Client: The target is a bacterial rhodanese-related sulfurtransferase: MSNLLTSLQNWYKSKCDGVWEHSYGIEIDTLDNPGWRVSLSGENNKKNINIFLERSDKNWVSIKADSNEFVAYGGIDNLDEMLHHALIWIKNEKIVLDD

The starting nanobody, numbered sequentially along its chain, is: EVQLLESGGGLVQPGGSLRLSCAASGFTFSFYGMSWVRQAPGKGPEWVSGINYIGDRIYYADSVQGRFTISRDNSKNTLYLQMNSLRAEDTAVYYCARTLHNGRSGRFYLVNSGSRGQGTLVTVSS

A model of the two together, with the target as the first chain:
Amino acid sequence: MSNLLTSLQNWYKSKCDGVWEHSYGIEIDTLDNPGWRVSLSGENNKKNINIFLERSDKNWVSIKADSNEFVAYGGIDNLDEMLHHALIWIKNEKIVLDD
Amino acid sequence: EVQLLESGGGLVQPGGSLRLSCAASGFTFSFYGMSWVRQAPGKGPEWVSGINYIGDRIYYADSVQGRFTISRDNSKNTLYLQMNSLRAEDTAVYYCARTLHNGRSGRFYLVNSGSRGQGTLVTVSS
Repeated sequence: MSNLLTSLQNWYKSKCDGVWEHSYGIEIDTLDNPGWRVSLSGENNKKNINIFLERSDKNWVSIKADSNEFVAYGGIDNLDEMLHHALIWIKNEKIVLDD
Repeated sequence: EVQLLESGGGLVQPGGSLRLSCAASGFTFSFYGMSWVRQAPGKGPEWVSGINYIGDRIYYADSVQGRFTISRDNSKNTLYLQMNSLRAEDTAVYYCARTLHNGRSGRFYLVNSGSRGQGTLVTVSS
């Protein structure tokens, strides 16, 4: 638990520079079906993610990320899993090919 | 594989009616809210209406309130839009979209932008 939360805190701290945090950040919110939404914004050069898993009405994830933004939706039971994927995304960069 | 297939569009005179359908597959339909979004020629997409996962919360854009009725049948994996009192400004390609709803803010989030059909064209012209 502390690794996940500490890692997210460190990421946010590393991005804050007096300007970035006015436009970007982390959102964790609830949905009425019920479930969770997690978004992280303000990155660049991150690997794409496209994950769609339905295990039950309480246990599912729909995650899409591009180089700049991570957006995850999930069931009641899925917050920890969604945050874990967010951490994978912030650590993974695209391979840049020099031509 | 998520698929959304819109149908029921056509040419209709002002004041007329059309009923659009959206057949859903590749996901559990009852886990998600749904929305109708339209795109008129030369314009950006416009959210039209949304319905939550069980159909007990329903929202409309001001431009269609009182004229359009969104509904869903979770046993048939189908979303509907009944359009009455159609006007020329309703002319657009209509798309359905899988969404999720935050009831506190009233926001509908588009969950899947990758598996959209071609939409169904509605033309309102005399």

Consultant: Every structure and binding outcome here is computed rather than measured.

Client: Which way do the binder mutations Tyr32→Phe and Tyr109→Met together shift affinity?

Consultant: Sharply downward, by prediction. In CDR1, Tyr32 hydrogen-bonds to target Glu54 and rests against Trp60; in CDR3, Tyr109 lies against target Leu31, Arg37 and Tyr73. This candidate cannot be placed reliably on the target, and neither mutation can be blamed separately.

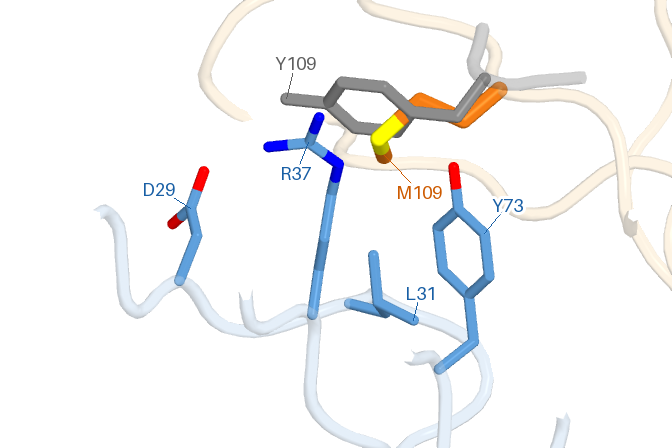
Tyr109→Met near target Asp29, Leu31, Arg37 and Tyr73, with the old side chain gray, the new one orange and target residues blue. Each close-up shows one of several predicted models, with close polar atoms joined by dashes; only those that persist from model to model count as bonds in the text.

Client: Would Tyr109→Gln alone be preferred over the parent sequence?

Consultant: No, the parent is predicted to bind far better. Again no dependable binding arrangement emerges, suggesting that a flexible, polar amide cannot replace the ring against target Leu31, Arg37 and Tyr73.

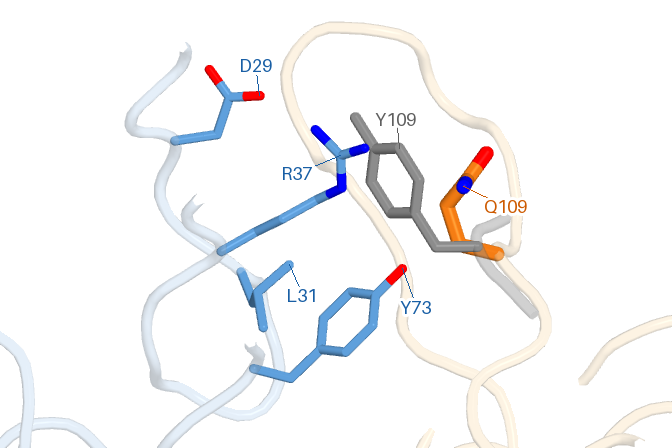
Tyr109→Gln near target Asp29, Leu31, Arg37 and Tyr73.

Client: Is it true that Phe31→Tyr in CDR1 leaves binding unaffected?

Consultant: Yes, predicted binding is essentially unaffected, so Phe31 stays. Either residue meets target Glu54, Ser56 and Asp57 and bonds through its backbone to Asn33. Tyrosine adds a hydrogen bond to the target's Asp57 backbone but loses contact with Trp60, perhaps an even trade.

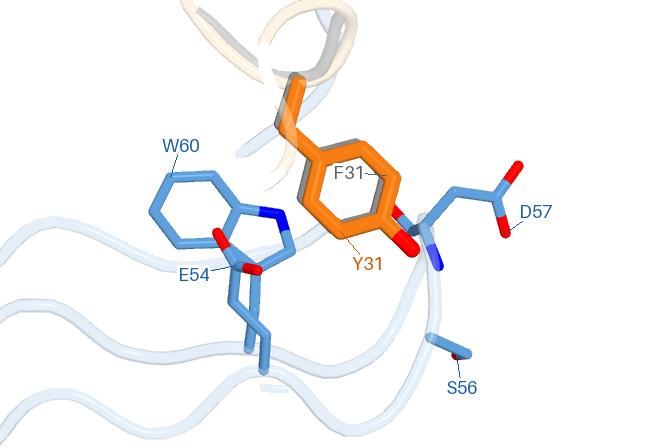
Phe31→Tyr near target Glu54, Ser56, Asp57 and Trp60.

Client: What effect does Phe27→Val in CDR1 have on affinity?

Consultant: None discernible in the predictions, and it is not kept. The ring rests on target Phe52, whereas valine only grazes Phe52 and Glu54. That packing seems dispensable, or is offset by new hydrogen bonds elsewhere to target Asp32 and Asn33.

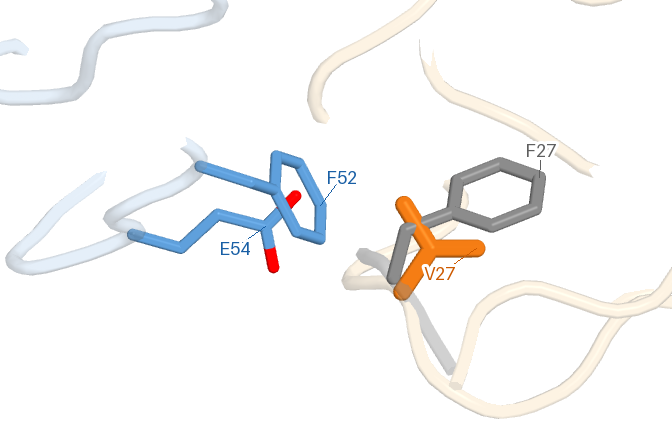
Phe27→Val near target Phe52 and Glu54.

Client: Where does affinity move if Phe27→Val comes with Arg98→Tyr in CDR3?

Consultant: In neither direction, by prediction, so the parent sequence stands. Both original residues touch target Phe52. Tyr98 makes no lasting contact, but binder Val27 and Tyr32 now meet that ring and may compensate.

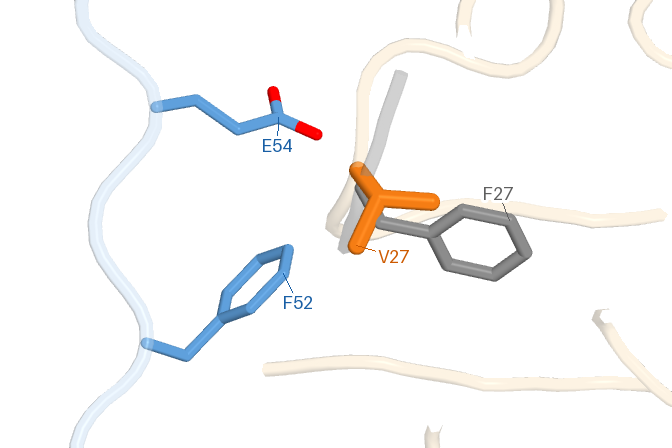
Phe27→Val in the paired candidate, near target Phe52 and Glu54.

Client: Would Gly26→Ile in CDR1 with Ser113→Asp in CDR3 beat the parent sequence?

Consultant: No, neither sequence is expected to bind better, and the parent stays. Gly26 skims target Phe52, while isoleucine finds no consistent partner. Aspartate could pair with target Lys64 but, like serine, hardly reaches it.

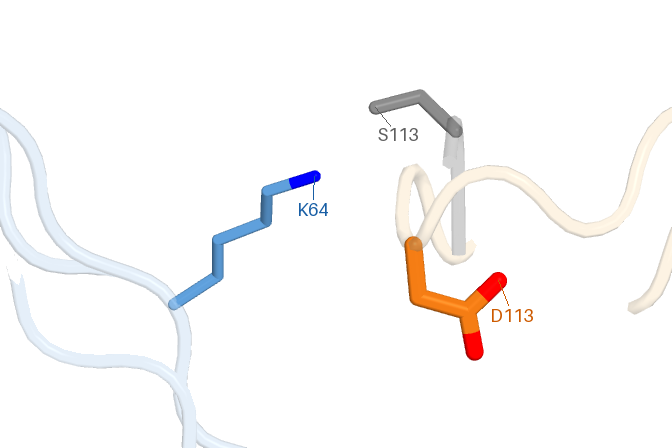
Ser113→Asp near target Lys64.

Client: Does Tyr53→Arg in CDR2 leave binding as it is?

Consultant: No, predicted binding rises, and this candidate becomes the parent sequence. Tyrosine lies against target Asp32 and Asn33; arginine keeps the Asn33 contact and forms a salt bridge with Asp57. A positive charge plausibly suits these acidic loops. Binder Gly103 also gains a backbone hydrogen bond to target Asp32.

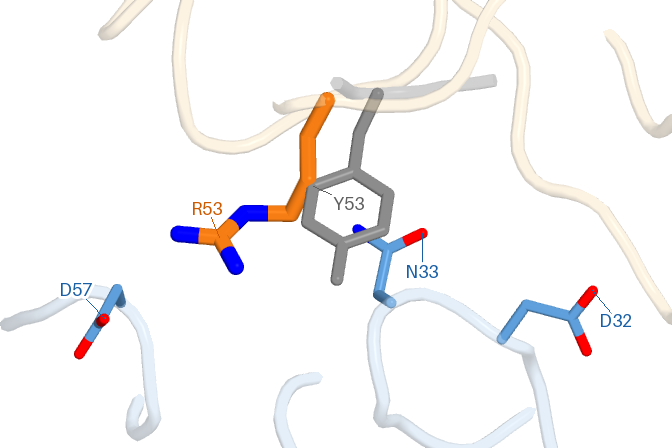
Tyr53→Arg near target Asp32, Asn33 and Asp57.

Client: How does Thr28→Ser in CDR1 affect affinity?

Consultant: It has no discernible computed effect, so Thr28 remains. Both residues hydrogen-bond to target Glu54 through backbone and hydroxyl, suggesting that threonine's methyl group adds little.

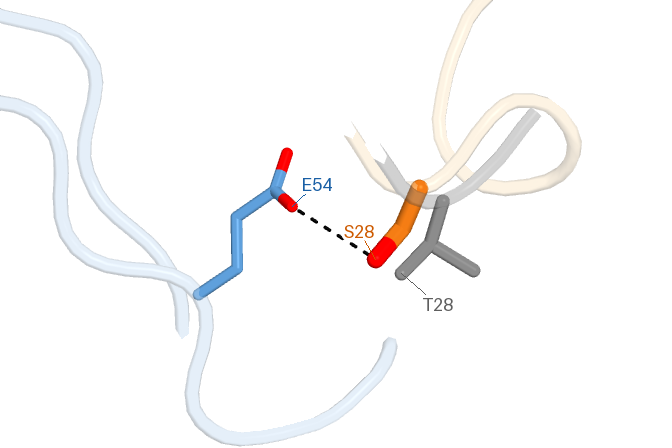
Thr28→Ser near target Glu54.

Client: In which direction does Gly103→Pro in CDR3 move affinity?

Consultant: Upward, by prediction, and Pro103 joins the parent sequence. Glycine's backbone hydrogen bond to target Asp32 gives way to proline packing there. The binder shifts: its Arg104 gains a bond to the target's Thr30 backbone, while its Phe27 and Thr28 release target Phe52 and Glu54. Proline may stiffen the loop in a useful shape.

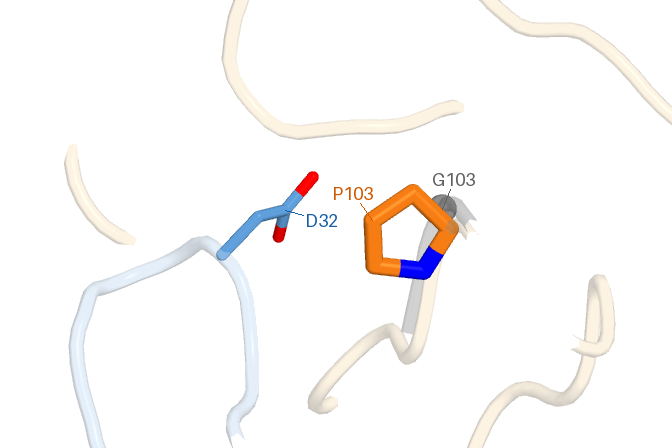
Gly103→Pro near target Asp32.

Client: Would Arg98→Asn with Leu100→Val, both in CDR3, be preferred?

Consultant: Yes, this candidate is predicted to bind far better, and both mutations carry forward. Arg98, by now salt-bridged to target Glu54, gives way to an asparagine with no persistent contact. Valine keeps leucine's target partners: Leu31, Asn33, Trp60 and Tyr73. Binder Val2 and Phe27 return to target Phe52, and the binder's Thr28 backbone bonds to target Glu54 again. Smaller side chains may let the surfaces settle together, though neither mutation can be credited alone.

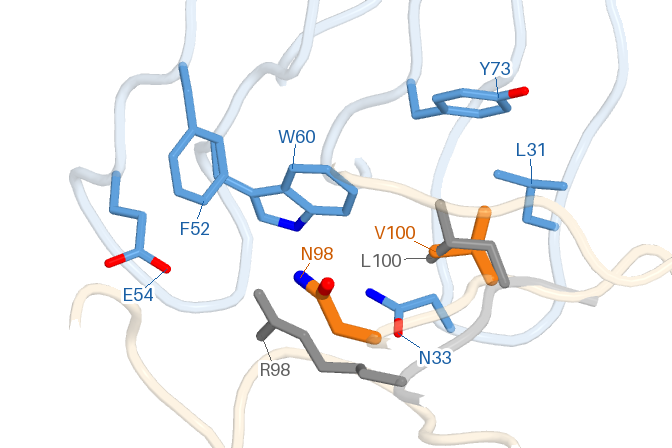
Leu100→Val and Arg98→Asn near target Leu31, Asn33, Phe52, Glu54, Trp60 and Tyr73.

Client: Is binding indifferent to Pro103→Leu?

Consultant: No, predicted binding drops steeply, so proline stays. Leucine still touches target Asp32, but binder His101 loses its side-chain hydrogen bond and packing there, and binder Arg53 no longer rests against target Asn33. This fits the idea that proline positions the surrounding loop.

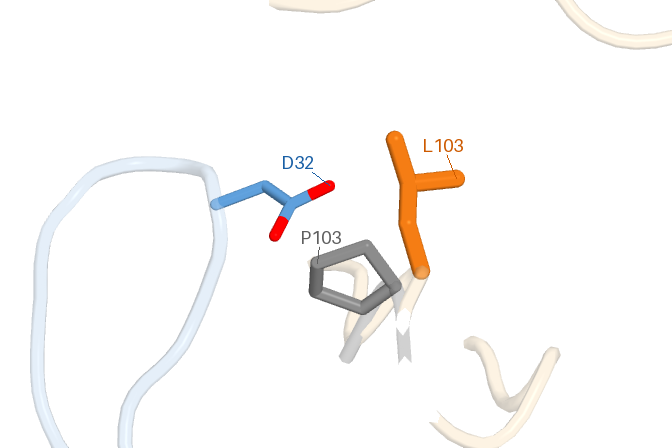
Pro103→Leu near target Asp32.

Client: What does Phe31→Asn do to affinity?

Consultant: Predicted affinity decreases, and Phe31 is retained. The backbone bond to target Asn33 and the contact with Asp57 survive, but packing against Glu54 and Ser56 disappears. Given the earlier tolerance of tyrosine, a broad aromatic ring seems to be what matters.

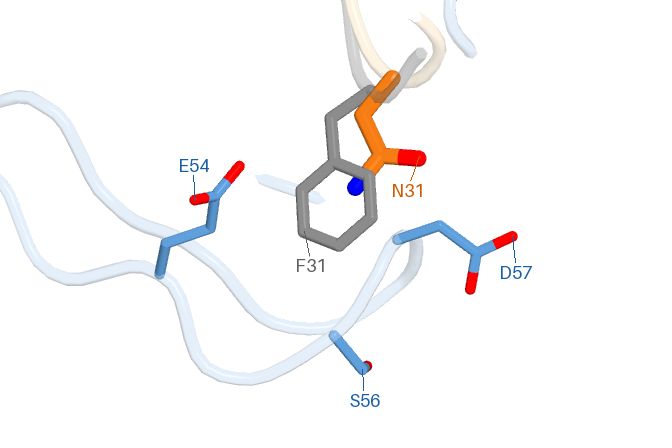
Phe31→Asn near target Glu54, Ser56 and Asp57.

Client: Which way does Thr28→Lys shift affinity?

Consultant: Neither way; modelled affinity is about the same, and threonine stays. Lysine keeps the backbone bond to target Glu54 and replaces the hydroxyl's bond with packing, forming no salt bridge. As with serine, side-chain identity appears secondary.

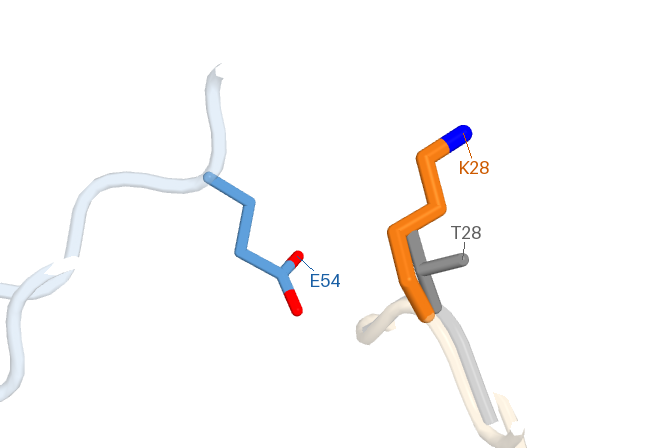
Thr28→Lys near target Glu54.

Client: Would Tyr109→Lys with Ser113→Glu be favored over the parent sequence?

Consultant: No, the parent is expected to bind far better. Glu113 makes a salt bridge with target Lys64, which serine scarcely reaches, but Lys109 keeps only target Tyr73, losing Leu31 and Arg37. The glutamine result points to the missing ring, although this pair does not separate the two effects.

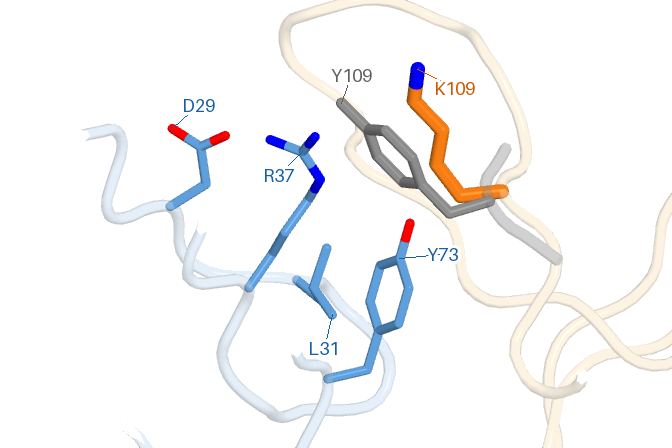
Tyr109→Lys near target Asp29, Leu31, Arg37 and Tyr73.

Client: Is it true that Tyr109→Gly makes no difference?

Consultant: No, predicted binding drops, and tyrosine stays. Of the ring's target partners, glycine merely brushes Tyr73, and binder His101 loosens its hold on target Asp32. Binder Arg107 gains a salt bridge to target Glu27 and lies against the like-charged Arg37. That bridge might explain why the loss is milder than with glutamine, though the parents differ.

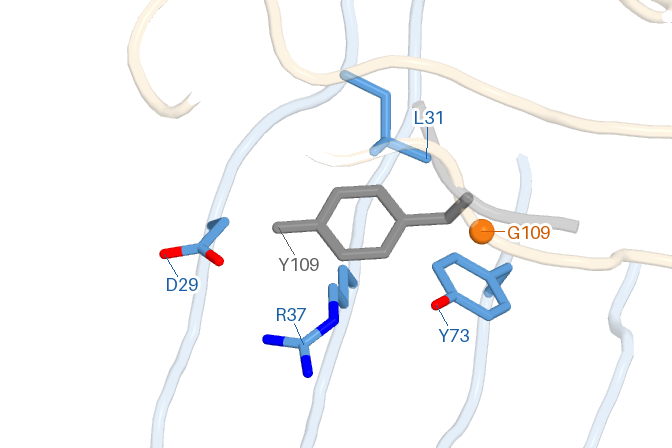
Tyr109→Gly near target Asp29, Leu31, Arg37 and Tyr73.

Client: How does affinity respond to Val111→Asn in CDR3?

Consultant: It is predicted to decrease, so valine remains. Valine's backbone hydrogen-bonds to target Ser62, while asparagine only skirts Trp60, Ser62 and Tyr73. Binder Val100 also loses target Asn33 and Trp60, and binder Asn112 loses target Phe52. A polar amide may sit poorly beside this aromatic surface.

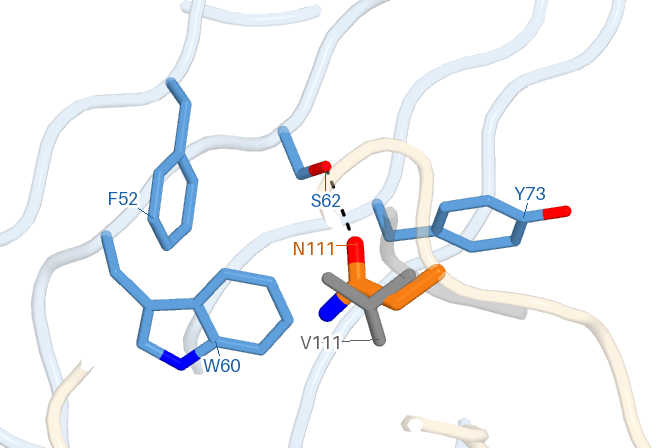
Val111→Asn near target Phe52, Trp60, Ser62 and Tyr73.

Client: In which direction does Arg104→His in CDR3 take affinity?

Consultant: Downward, by prediction, so the parent sequence holds. Arginine hydrogen-bonds to both the backbone and side chain of target Thr30. Histidine makes no stable contact, probably because it lacks the reach.

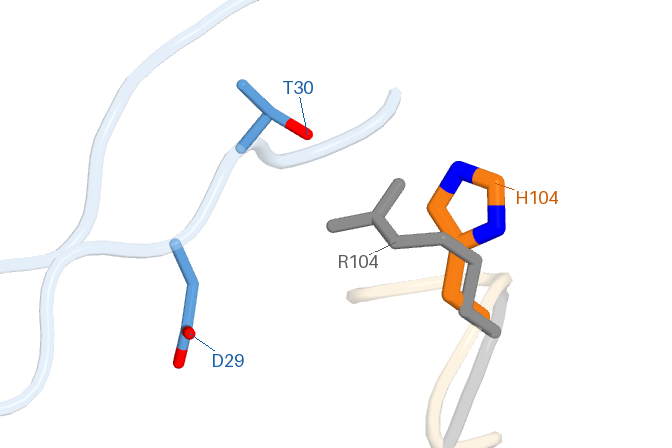
Arg104→His near target Asp29 and Thr30.

Client: Would His101→Leu with Arg104→Ala, both in CDR3, be preferred?

Consultant: No, the parent sequence is predicted to bind far better. Leucine preserves the backbone pairing and packing with target Asp32 but cannot make histidine's side-chain hydrogen bond. Alanine gives up target Thr30, and binder Val100 and Tyr109 lose some packing. Both mutations may contribute.

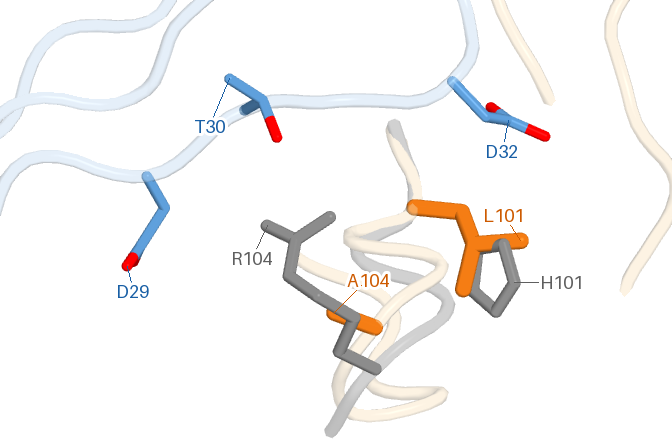
His101→Leu and Arg104→Ala near target Asp29, Thr30 and Asp32.

Client: Which design is best overall?

Consultant: The one carrying Tyr53→Arg, Arg98→Asn, Leu100→Val and Gly103→Pro, predicted to bind far better than the start: EVQLLESGGGLVQPGGSLRLSCAASGFTFSFYGMSWVRQAPGKGPEWVSGINRIGDRIYYADSVQGRFTISRDNSKNTLYLQMNSLRAEDTAVYYCANTVHNPRSGRFYLVNSGSRGQGTLVTVSS

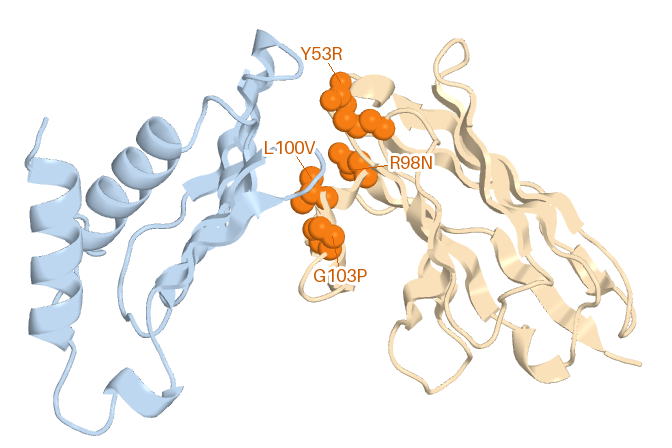
The final complex, with the target pale blue, the binder pale orange and side chains that differ from the start as orange spheres.

Client: What does this target want from a binder?

Consultant: The predictions favor aromatic rings at two binder positions: tyrosine at 109 against target Leu31, Arg37 and Tyr73, and phenylalanine or tyrosine at 31 against target Glu54, Ser56 and Asp57. Near target Trp60 and Tyr73, they favor the binder's compact, nonpolar Val111 and Val100, the latter paired with Asn98.

On the polar surface, they favor binder Arg53 for target Asp57, binder Arg104 for target Thr30, and binder Pro103 beside target Asp32, probably with His101 hydrogen-bonding there. Binder positions 26, 27, 28 and 113 look more tolerant. Avoid removing either ring, putting leucine at 103, shortening Arg104 or placing asparagine at 111, and do not count on a new salt bridge to repay lost packing.